Client: The target is a heme-binding protein from Pseudomonadota.

Target sequence: MAETEQFLKLTHEGALTALNAGITKAAEMNQPQCISIVDNGGNLLAFIRMNGAFHMSMETSIRKARTAACYGDPSGGLMEGVDIKLAIGTDGQRINLPGGLPIIVDGHCIGGVGVGSGTGEQDREVAAAAIAAIPSSMSF

Starting binder: MEEKIREFAELIVEYVFEEAGKPTQSQADEALFVSLTYAKKNLGFSVDDLLRYAEVFYEVFEESQ

The two are predicted to dock like this:
């Protein structure tokens, strides 16, 4: 049994690559977004509020990214009735809204992307475009 | 406490409409989650107050559409 293991880390260059892909997708959709990229610990690596994006999405894009990175799954998948209580219990660190996707490479969850300001579907599409720019990332 | 909960919900919903004009459901949901954190930290809302606030928030949002 090993007390330590090698890990895979998302770099700030990878975060910027994902961010730029998200910006491009949002622009193609004519939907300004807030886009956040976090590492596996939920630490912010890159962020944008596109002109016209909803200001509260600055906070919620980060929370969606953290939620997805923590779960290793898309945000917004919790059962009705659990979601508000979980948000209260985690001081808002877990948010049950669509638009967060984990960044998974070679079986390692190395971070997350979170997108807000559009519809849930638009947010998810932008997040998908962002993670697709990372080589070998899992699709959602 | 019911009055304080409703006053805060009205304030947040007013902000959402002022910024968005015709806010989407997603924008309303985002505002709810952000304001839950604020109310817990700054307005002394208990867990039960916050659960009630979430209900009142959506009532006010629906009334404002």
């Amino acid at each position: 049994m090993a007390e330590t293991e090698q890990f895979l880390k998302l770099t700030h260059e990878g975060a910027l690559t994902a961010l730029n892909a998200g910006i491009t997708k949002a622009a193609e959709m004519n939907q300004p977004q807030c886009i956040s990229i976090v590492d596996n610990g939920g630490n912010l690596l890159a962020f944008i509020r596109m002109n016209g994006a909803f200001h509260m999405s600055m906070e919620t894009s980060i929370r969606k990214a953290r939620t997805a990175a923590c779960y290793g799954d898309p945000s917004g998948g919790l059962m009705e009735g659990v979601d508000i209580k979980l948000a209260i219990g985690t001081d808002g660190q877990r948010i049950n809204l669509p638009g967060g996707l984990p960044i998974i490479v070679d079986g390692h969850c190395i971070g997350g992307v979170g997108v807000g300001s559009g519809t849930g579907e638009q947010d998810r599409e932008v997040a998908a475009a962002a993670i697709a720019a990372i080589p070998s990332s899992m699709s959602f | 406490m019911e009055e304080k909960i409703r006053e805060f919900a009205e304030l947040i919903v007013e902000y959402v409409f002022e910024e968005a004009g015709k806010p989407t459901q997603s924008q309303a949901d985002e505002a709810l989650f952000v304001s839950l954190t604020y109310a817990k930290k700054n307005l002394g809302f208990s867990v039960d107050d916050l659960l009630r606030y979430a209900e009142v928030f959506y009532e006010v949002f629906e009334e404002s559409q």

Consultant: All structures and outcomes here come from a prediction model, and real binding may differ.

Client: The first mutant makes Leu36Glu and Ala54Ser in the binder. Leu36 rests against target Ile84, which Ala54 only grazes. What happens?

Consultant: It comes out far behind the starting design in the prediction, and is dropped. The binder has no reliable placement, so there are no new contacts to read. A charge beside hydrophobic Ile84 may be costly, but the two effects can't be separated.

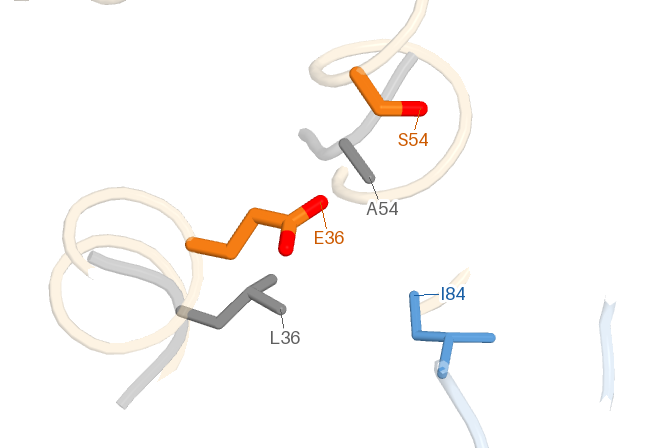
Leu36Glu and Ala54Ser near target Ile84, with old side chains gray, new ones orange and target residues blue. Throughout, dashed lines are the polar contacts of just the one model drawn; only those that persist from model to model count as bonds in the text.

Client: What about Ala20Lys, in helix 1? The alanine has no lasting contact with the target.

Consultant: That is computed to be favorable and becomes the running best. Lys20 hydrogen-bonds to the backbone of target Gly52 and lies against Phe54. Its length probably reaches a loop that alanine cannot.

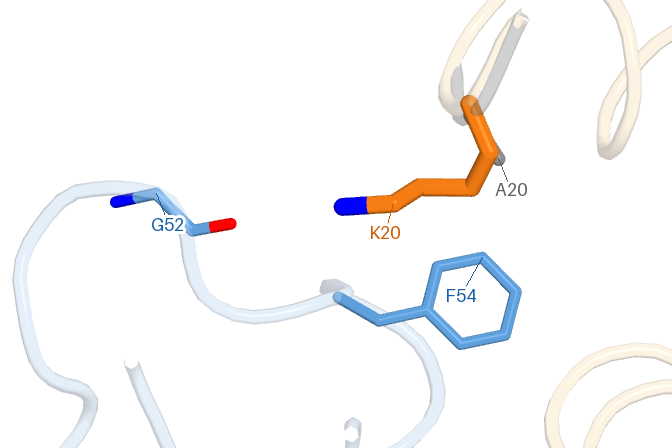
Ala20Lys with target Gly52 and Phe54.

Client: Next are Ile12Met and Leu51Phe. Ile12 brushes target Met56, while Leu51, in helix 3, meets target Lys85 and Ile88.

Consultant: The pair is expected to give a weaker binder and isn't kept. Met12 remains peripheral, Phe51 adds target Ile84, and binder Phe33 picks up target Asp83. These extra contacts don't explain the decline.

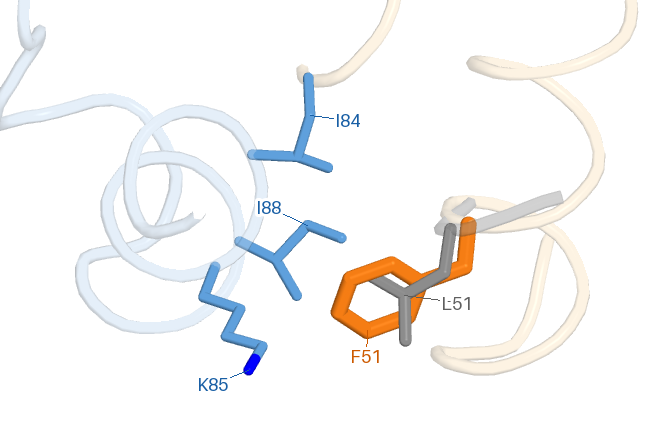
Leu51Phe with target Ile84, Lys85 and Ile88.

Client: And Thr37Leu, in helix 2, where the threonine hydrogen-bonds to target Arg63?

Consultant: The prediction is about level, so Thr37 stays. Leu37 nestles against target Arg63, Asp91 and Gly92, but Arg63 loses its hydrogen bonds to the threonine and to binder Phe33's backbone. New packing may roughly repay the lost bonds.

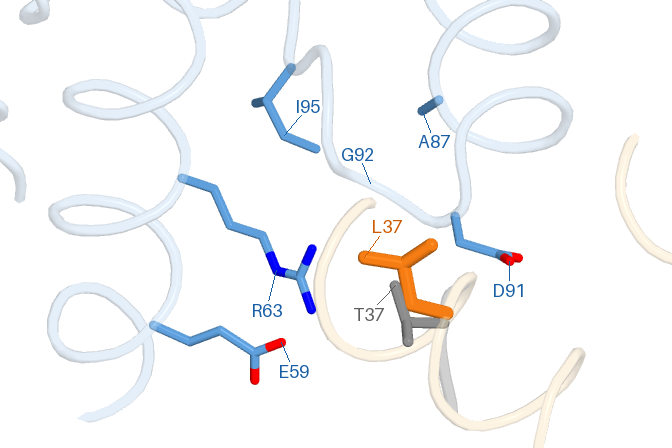
Thr37Leu among target residues including Arg63, Asp91 and Gly92.

Client: How do Gln27His and Phe33Tyr fare? Gln27 touches target Phe54 and bonds to the Ser117 backbone. Phe33 sits among target Ile84, Ala87, Ile95 and Leu97, its backbone bonded to Arg63.

Consultant: This mutant comes out ahead in the prediction, and both substitutions join the running best. Those contacts all persist, and Tyr33 also reaches target Asn96, hydrogen-bonding to its backbone. The hydroxyl may help by adding a polar contact to the ring's packing, though His27 could contribute too.

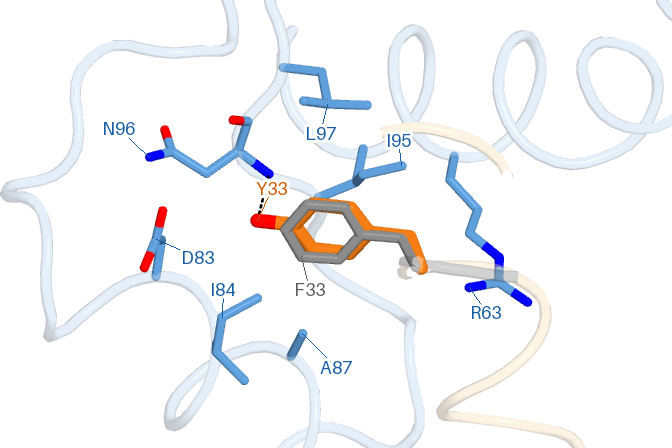
Phe33Tyr among target residues including Ile84, Ile95, Asn96 and Leu97.

Client: Now take Tyr33Leu with Lys40Val. Tyr33 has the contacts just described, and Lys40 bonds to the backbone of target Ile88 and forms a salt bridge with Asp91.

Consultant: A much weaker binder is expected, so neither is retained. Leu33 holds only target Leu97, and Val40 makes no stable contact, although binder Lys41 takes over the salt bridge. Both replacements are probably too short to reach their former partners.

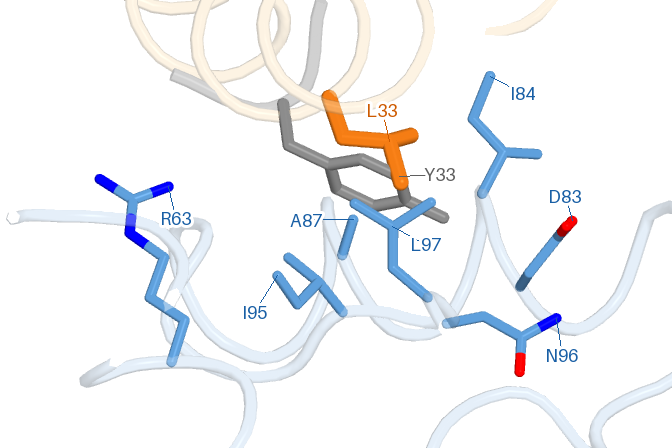
Tyr33Leu among target residues including Ile84, Ala87, Ile95 and Leu97.

Client: What of Ser26His with Glu30Ser? Ser26 skims target Gly118, Thr119 and Gly120. Glu30 hydrogen-bonds to target Ser57, Thr60 and the Ser117 backbone, and pairs with Lys64, close to the like-charged Asp123.

Consultant: They are computed to be unfavorable and are set aside. His26 bonds to target Lys64 and Asp123 and gains packing, but Ser30 makes only glancing contacts. Losing the glutamate's polar network likely outweighs what histidine adds.

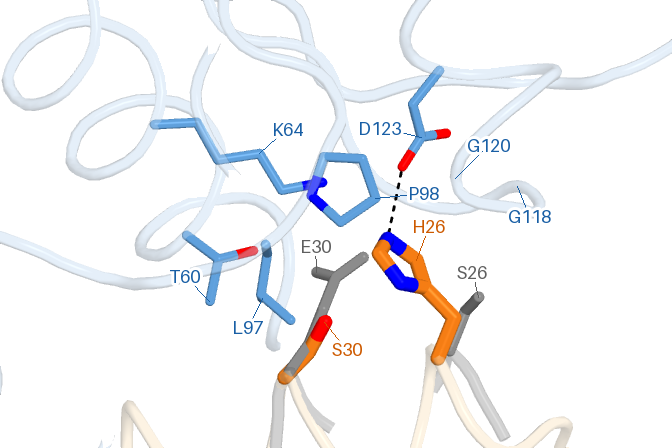
Glu30Ser and Ser26His with target residues including Thr60, Lys64 and Asp123.

Client: Then Tyr15Phe with Thr37Glu? Tyr15 leans on target Met56, and Thr37 bonds to target Arg63.

Consultant: The prediction puts this far behind the running best. Glu37 forms a salt bridge with target Arg63 but lies near the negative Glu59. Binder Phe15 and Val34 both lose target Met56. Charge repulsion, lost packing or both could be responsible.

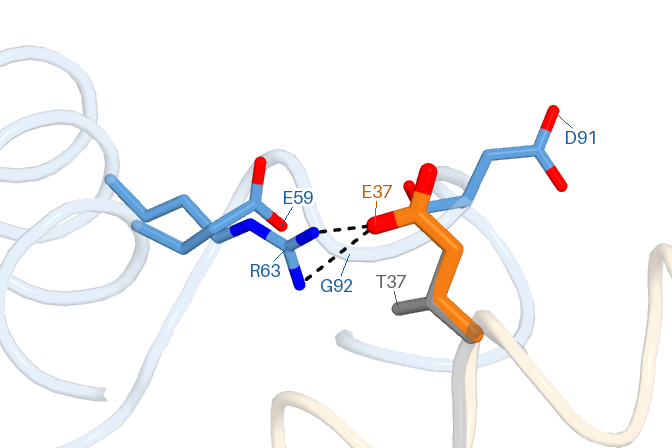
Thr37Glu with target Glu59, Arg63, Asp91 and Gly92.

Client: Consider Glu19His with Glu30Phe. Glu19 touches target Phe54 and His55, bonding to the latter's backbone and side chain, while Glu30 has its network around target Lys64.

Consultant: That is computed to be strongly unfavorable and is discarded. No trustworthy arrangement of the complex emerges. Phenylalanine cannot replace glutamate's hydrogen bonds, a plausible cause, though the change at binder position 19 may also matter.

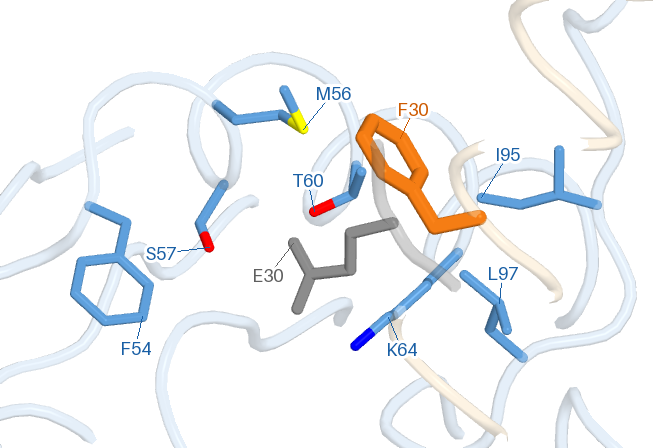
Glu30Phe among target residues including Ser57, Thr60 and Lys64.

Client: And Glu30Trp with Leu51Phe? Glu30 occupies the same polar site, and Leu51 contacts target Lys85 and Ile88.

Consultant: This is expected to be a far weaker binder, leaving the running best unchanged. Its position on the target is uncertain. Tryptophan may be too bulky for the site, but Phe51 was also part of an earlier losing pair.

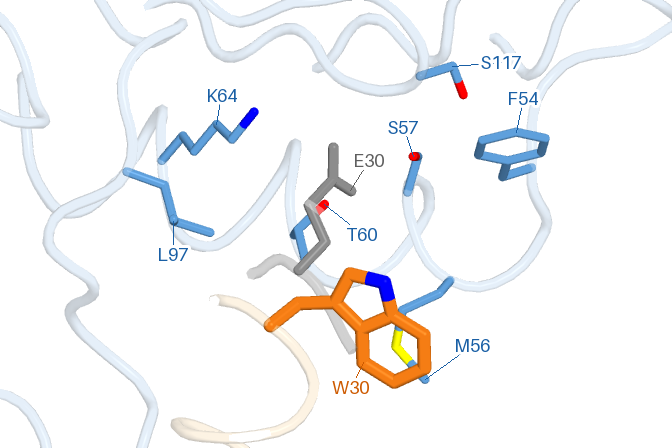
Glu30Trp among target residues including Ser57, Thr60, Lys64 and Ser117.

Client: What if Thr37Leu comes with Leu43Phe? Thr37 still bonds to target Arg63, and Leu43 has no regular partner on the target.

Consultant: Together they come out ahead in the prediction and are carried forward. Leu37 lies against target Arg63, Asp91 and Gly92, and binder Leu36 and Lys40 gain packing with target Ile88. Binder Tyr33 loses its hydrogen bonds. Phe43 makes no lasting target contact, so it might act through the binder's fold. Thr37Leu alone was neutral, but in an earlier background, so the credit can't be assigned.

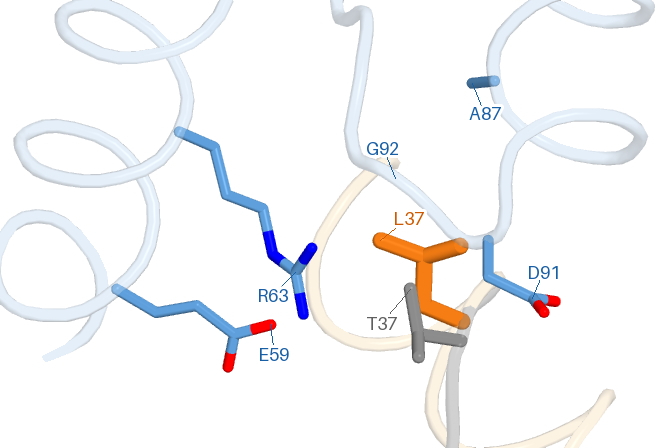
Thr37Leu with target Glu59, Arg63, Ala87, Asp91 and Gly92.

Client: How about Glu30Tyr alone? The glutamate still engages target Ser57, Thr60, Lys64 and Ser117.

Consultant: It falls far behind in the prediction, and Glu30 stays. The binder finds no convincing placement, and this time one substitution is responsible. Since small serine and large rings all appear in losing mutants, the site probably needs the carboxylate's charge and reach.

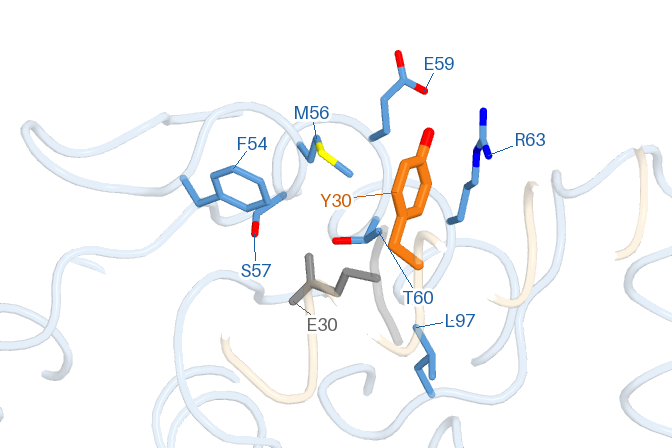
Glu30Tyr among target residues including Met56, Ser57 and Thr60.

Client: What does the reversal Tyr33Phe do? Tyr33 now rests on target Ile84, Ala87, Ile95 and Leu97.

Consultant: It is computed to be unfavorable, so tyrosine remains. Phe33 touches the same residues, and the bond to target Asn96 was already absent. The comparison supports tyrosine here, but the contacts don't show why.

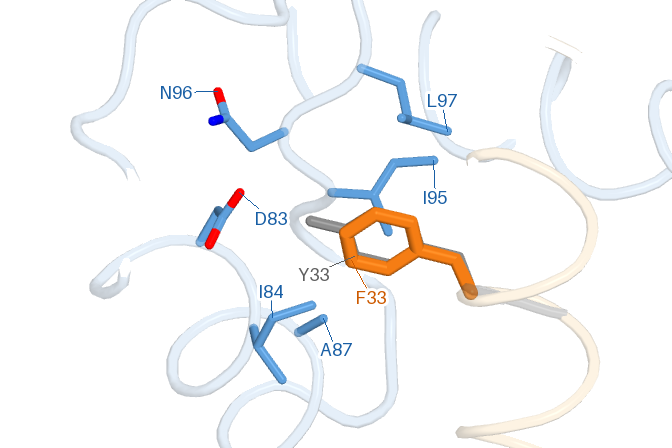
Tyr33Phe among target residues including Ile84, Ile95, Asn96 and Leu97.

Client: Next, Ser26Asp with His27Gln. Ser26 lightly touches the target around Thr119, while His27 meets target Phe54 and bonds to the Ser117 backbone.

Consultant: Predicted binding is essentially unchanged, and neither is adopted. Asp26 settles against target Thr119, and Gln27 reproduces the histidine's contacts. Either polar side chain seems able to serve at binder position 27.

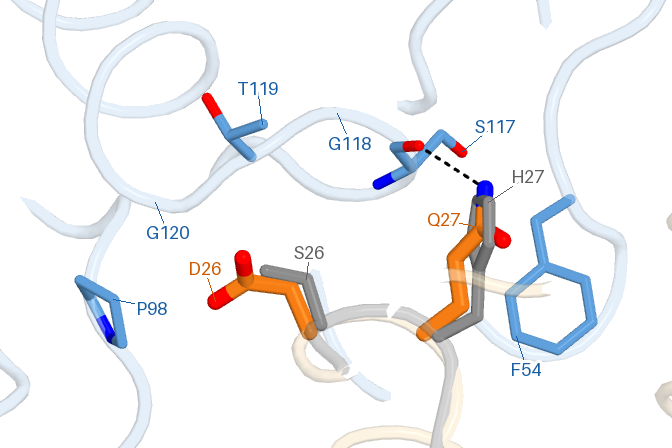
Ser26Asp and His27Gln with target residues including Phe54, Ser117 and Thr119.

Client: And Glu14Lys, at a helix 1 position with no persistent target contact?

Consultant: It roughly ties with the running best in the prediction and isn't taken up. Lys14 doesn't engage the target either, which is probably why reversing the charge matters so little.

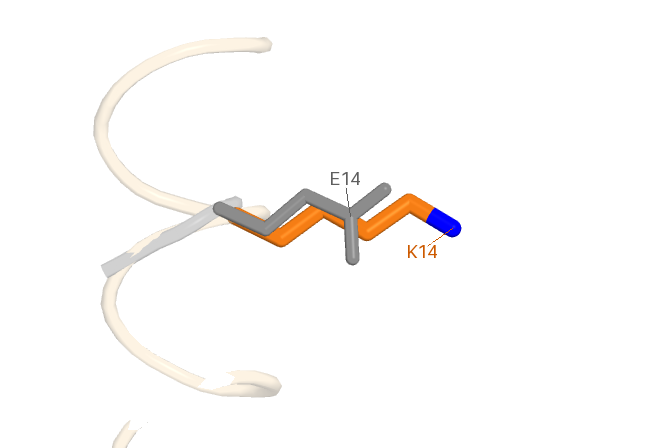
Glu14Lys, with no target residue near enough to draw.

Client: What about Leu51Tyr? The leucine currently sits against target Ile84, Lys85 and Ile88.

Consultant: A weaker binder is expected, so Leu51 stays. Tyr51 keeps those partners, but binder Tyr33 trades target Ile84 and Leu97 for Arg63 and Gly92, and binder Leu36 loses target Ile88. A ring here may disturb the neighboring packing, consistent with both Phe51 mutants.

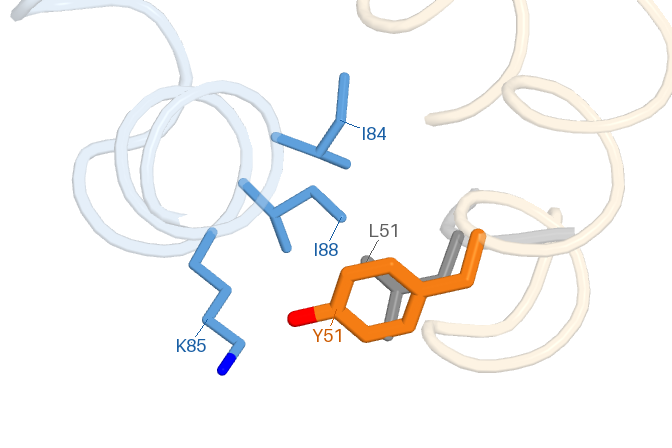
Leu51Tyr with target Ile84, Lys85 and Ile88.

Client: How does Lys20Ile do? Lys20 lies along target Phe54 and bonds to the Gly52 backbone.

Consultant: It is computed to be about neutral, and lysine is retained. Ile20 keeps Phe54 without the hydrogen bond, while binder Asp29 regains target Leu97. This suggests that lysine's advantage over alanine owes more to covering the ring than to the bond.

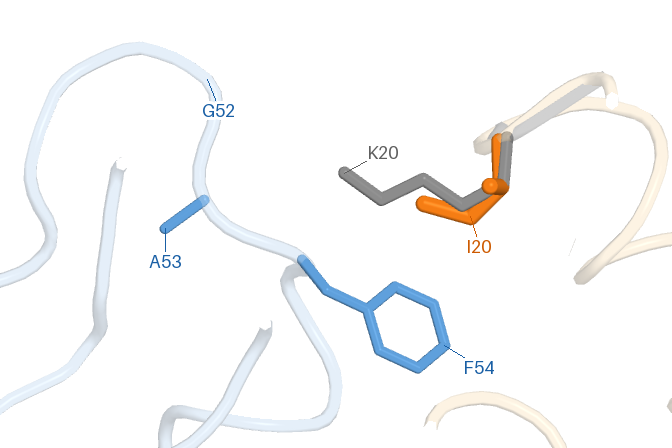
Lys20Ile with target Gly52, Ala53 and Phe54.

Client: Now Lys40Arg with Leu50Ile. Both original residues touch target Ile88, and Lys40 also bonds to its backbone and pairs with target Asp91.

Consultant: The prediction hardly moves, so the running best stands. Both replacements still contact Ile88, though Arg40 lacks the hydrogen bond and salt bridge. Those interactions may be dispensable, or offset by shifts such as binder Leu36 moving to target Ile84.

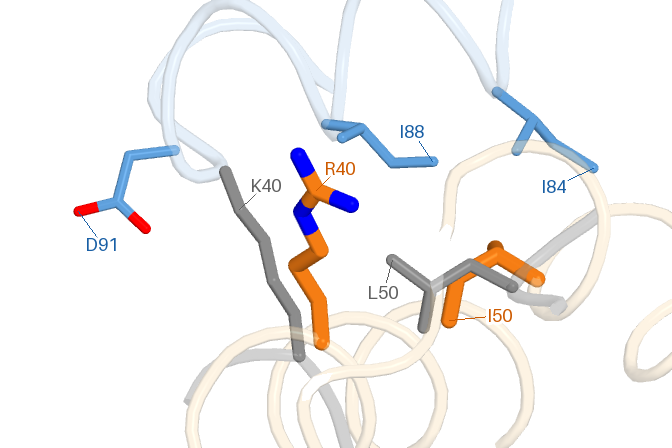
Lys40Arg and Leu50Ile with target Ile84, Ile88 and Asp91.

Client: And Val16Trp, where the valine presses on target Phe54?

Consultant: That mutant comes out far behind in the prediction and is rejected. Trp16 still meets Phe54, but binder Glu19 loses that ring and its bond to target His55's backbone. Binder Glu30 also loses its salt bridge to target Lys64. The large indole probably pushes these polar anchors out of position.

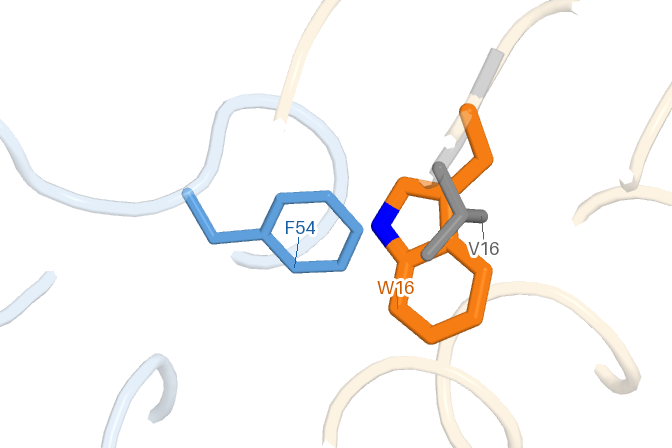
Val16Trp with target Phe54.

Client: Which design is best overall?

Consultant: The one carrying Ala20Lys, Gln27His, Phe33Tyr, Thr37Leu and Leu43Phe. It is expected to be a much stronger binder than the starting design, and its interface is modelled with confidence.

Final binder: MEEKIREFAELIVEYVFEEKGKPTQSHADEALYVSLLYAKKNFGFSVDDLLRYAEVFYEVFEESQ

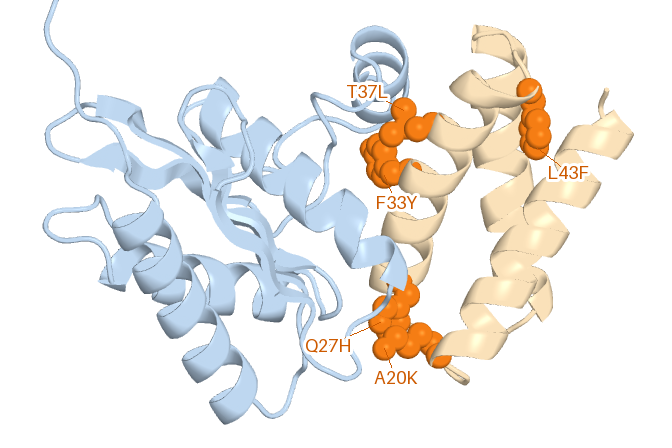
The final complex, with the target pale blue, the binder pale orange and side chains that differ from the start as orange spheres.

Client: So what does this target want from a binder?

Consultant: The predictions most clearly favor glutamate at binder position 30, facing target Ser57, Thr60, Lys64 and Ser117. Further along helix 2, they prefer tyrosine at 33 against target Ile84, Ala87, Ile95 and Leu97. Aliphatic side chains at binder positions 36, 50 and 51 cover target Ile88, alongside a long lysine or arginine at 40. Binder Leu37 is favored in the company of Phe43.

On helix 1, the favored design surrounds target Phe54, His55 and Met56 with its own Tyr15, compact Val16, hydrogen-bonding Glu19 and a side chain at 20 large enough to reach the ring. Binder position 14 appears tolerant, and 27 takes histidine or glutamine.

The predictions argue against replacing Glu30, or putting tryptophan at 16 or an aromatic ring at 51. Less certainly, since these came in pairs, they disfavor glutamate at 36 or 37 and shorter side chains at 33 and 40.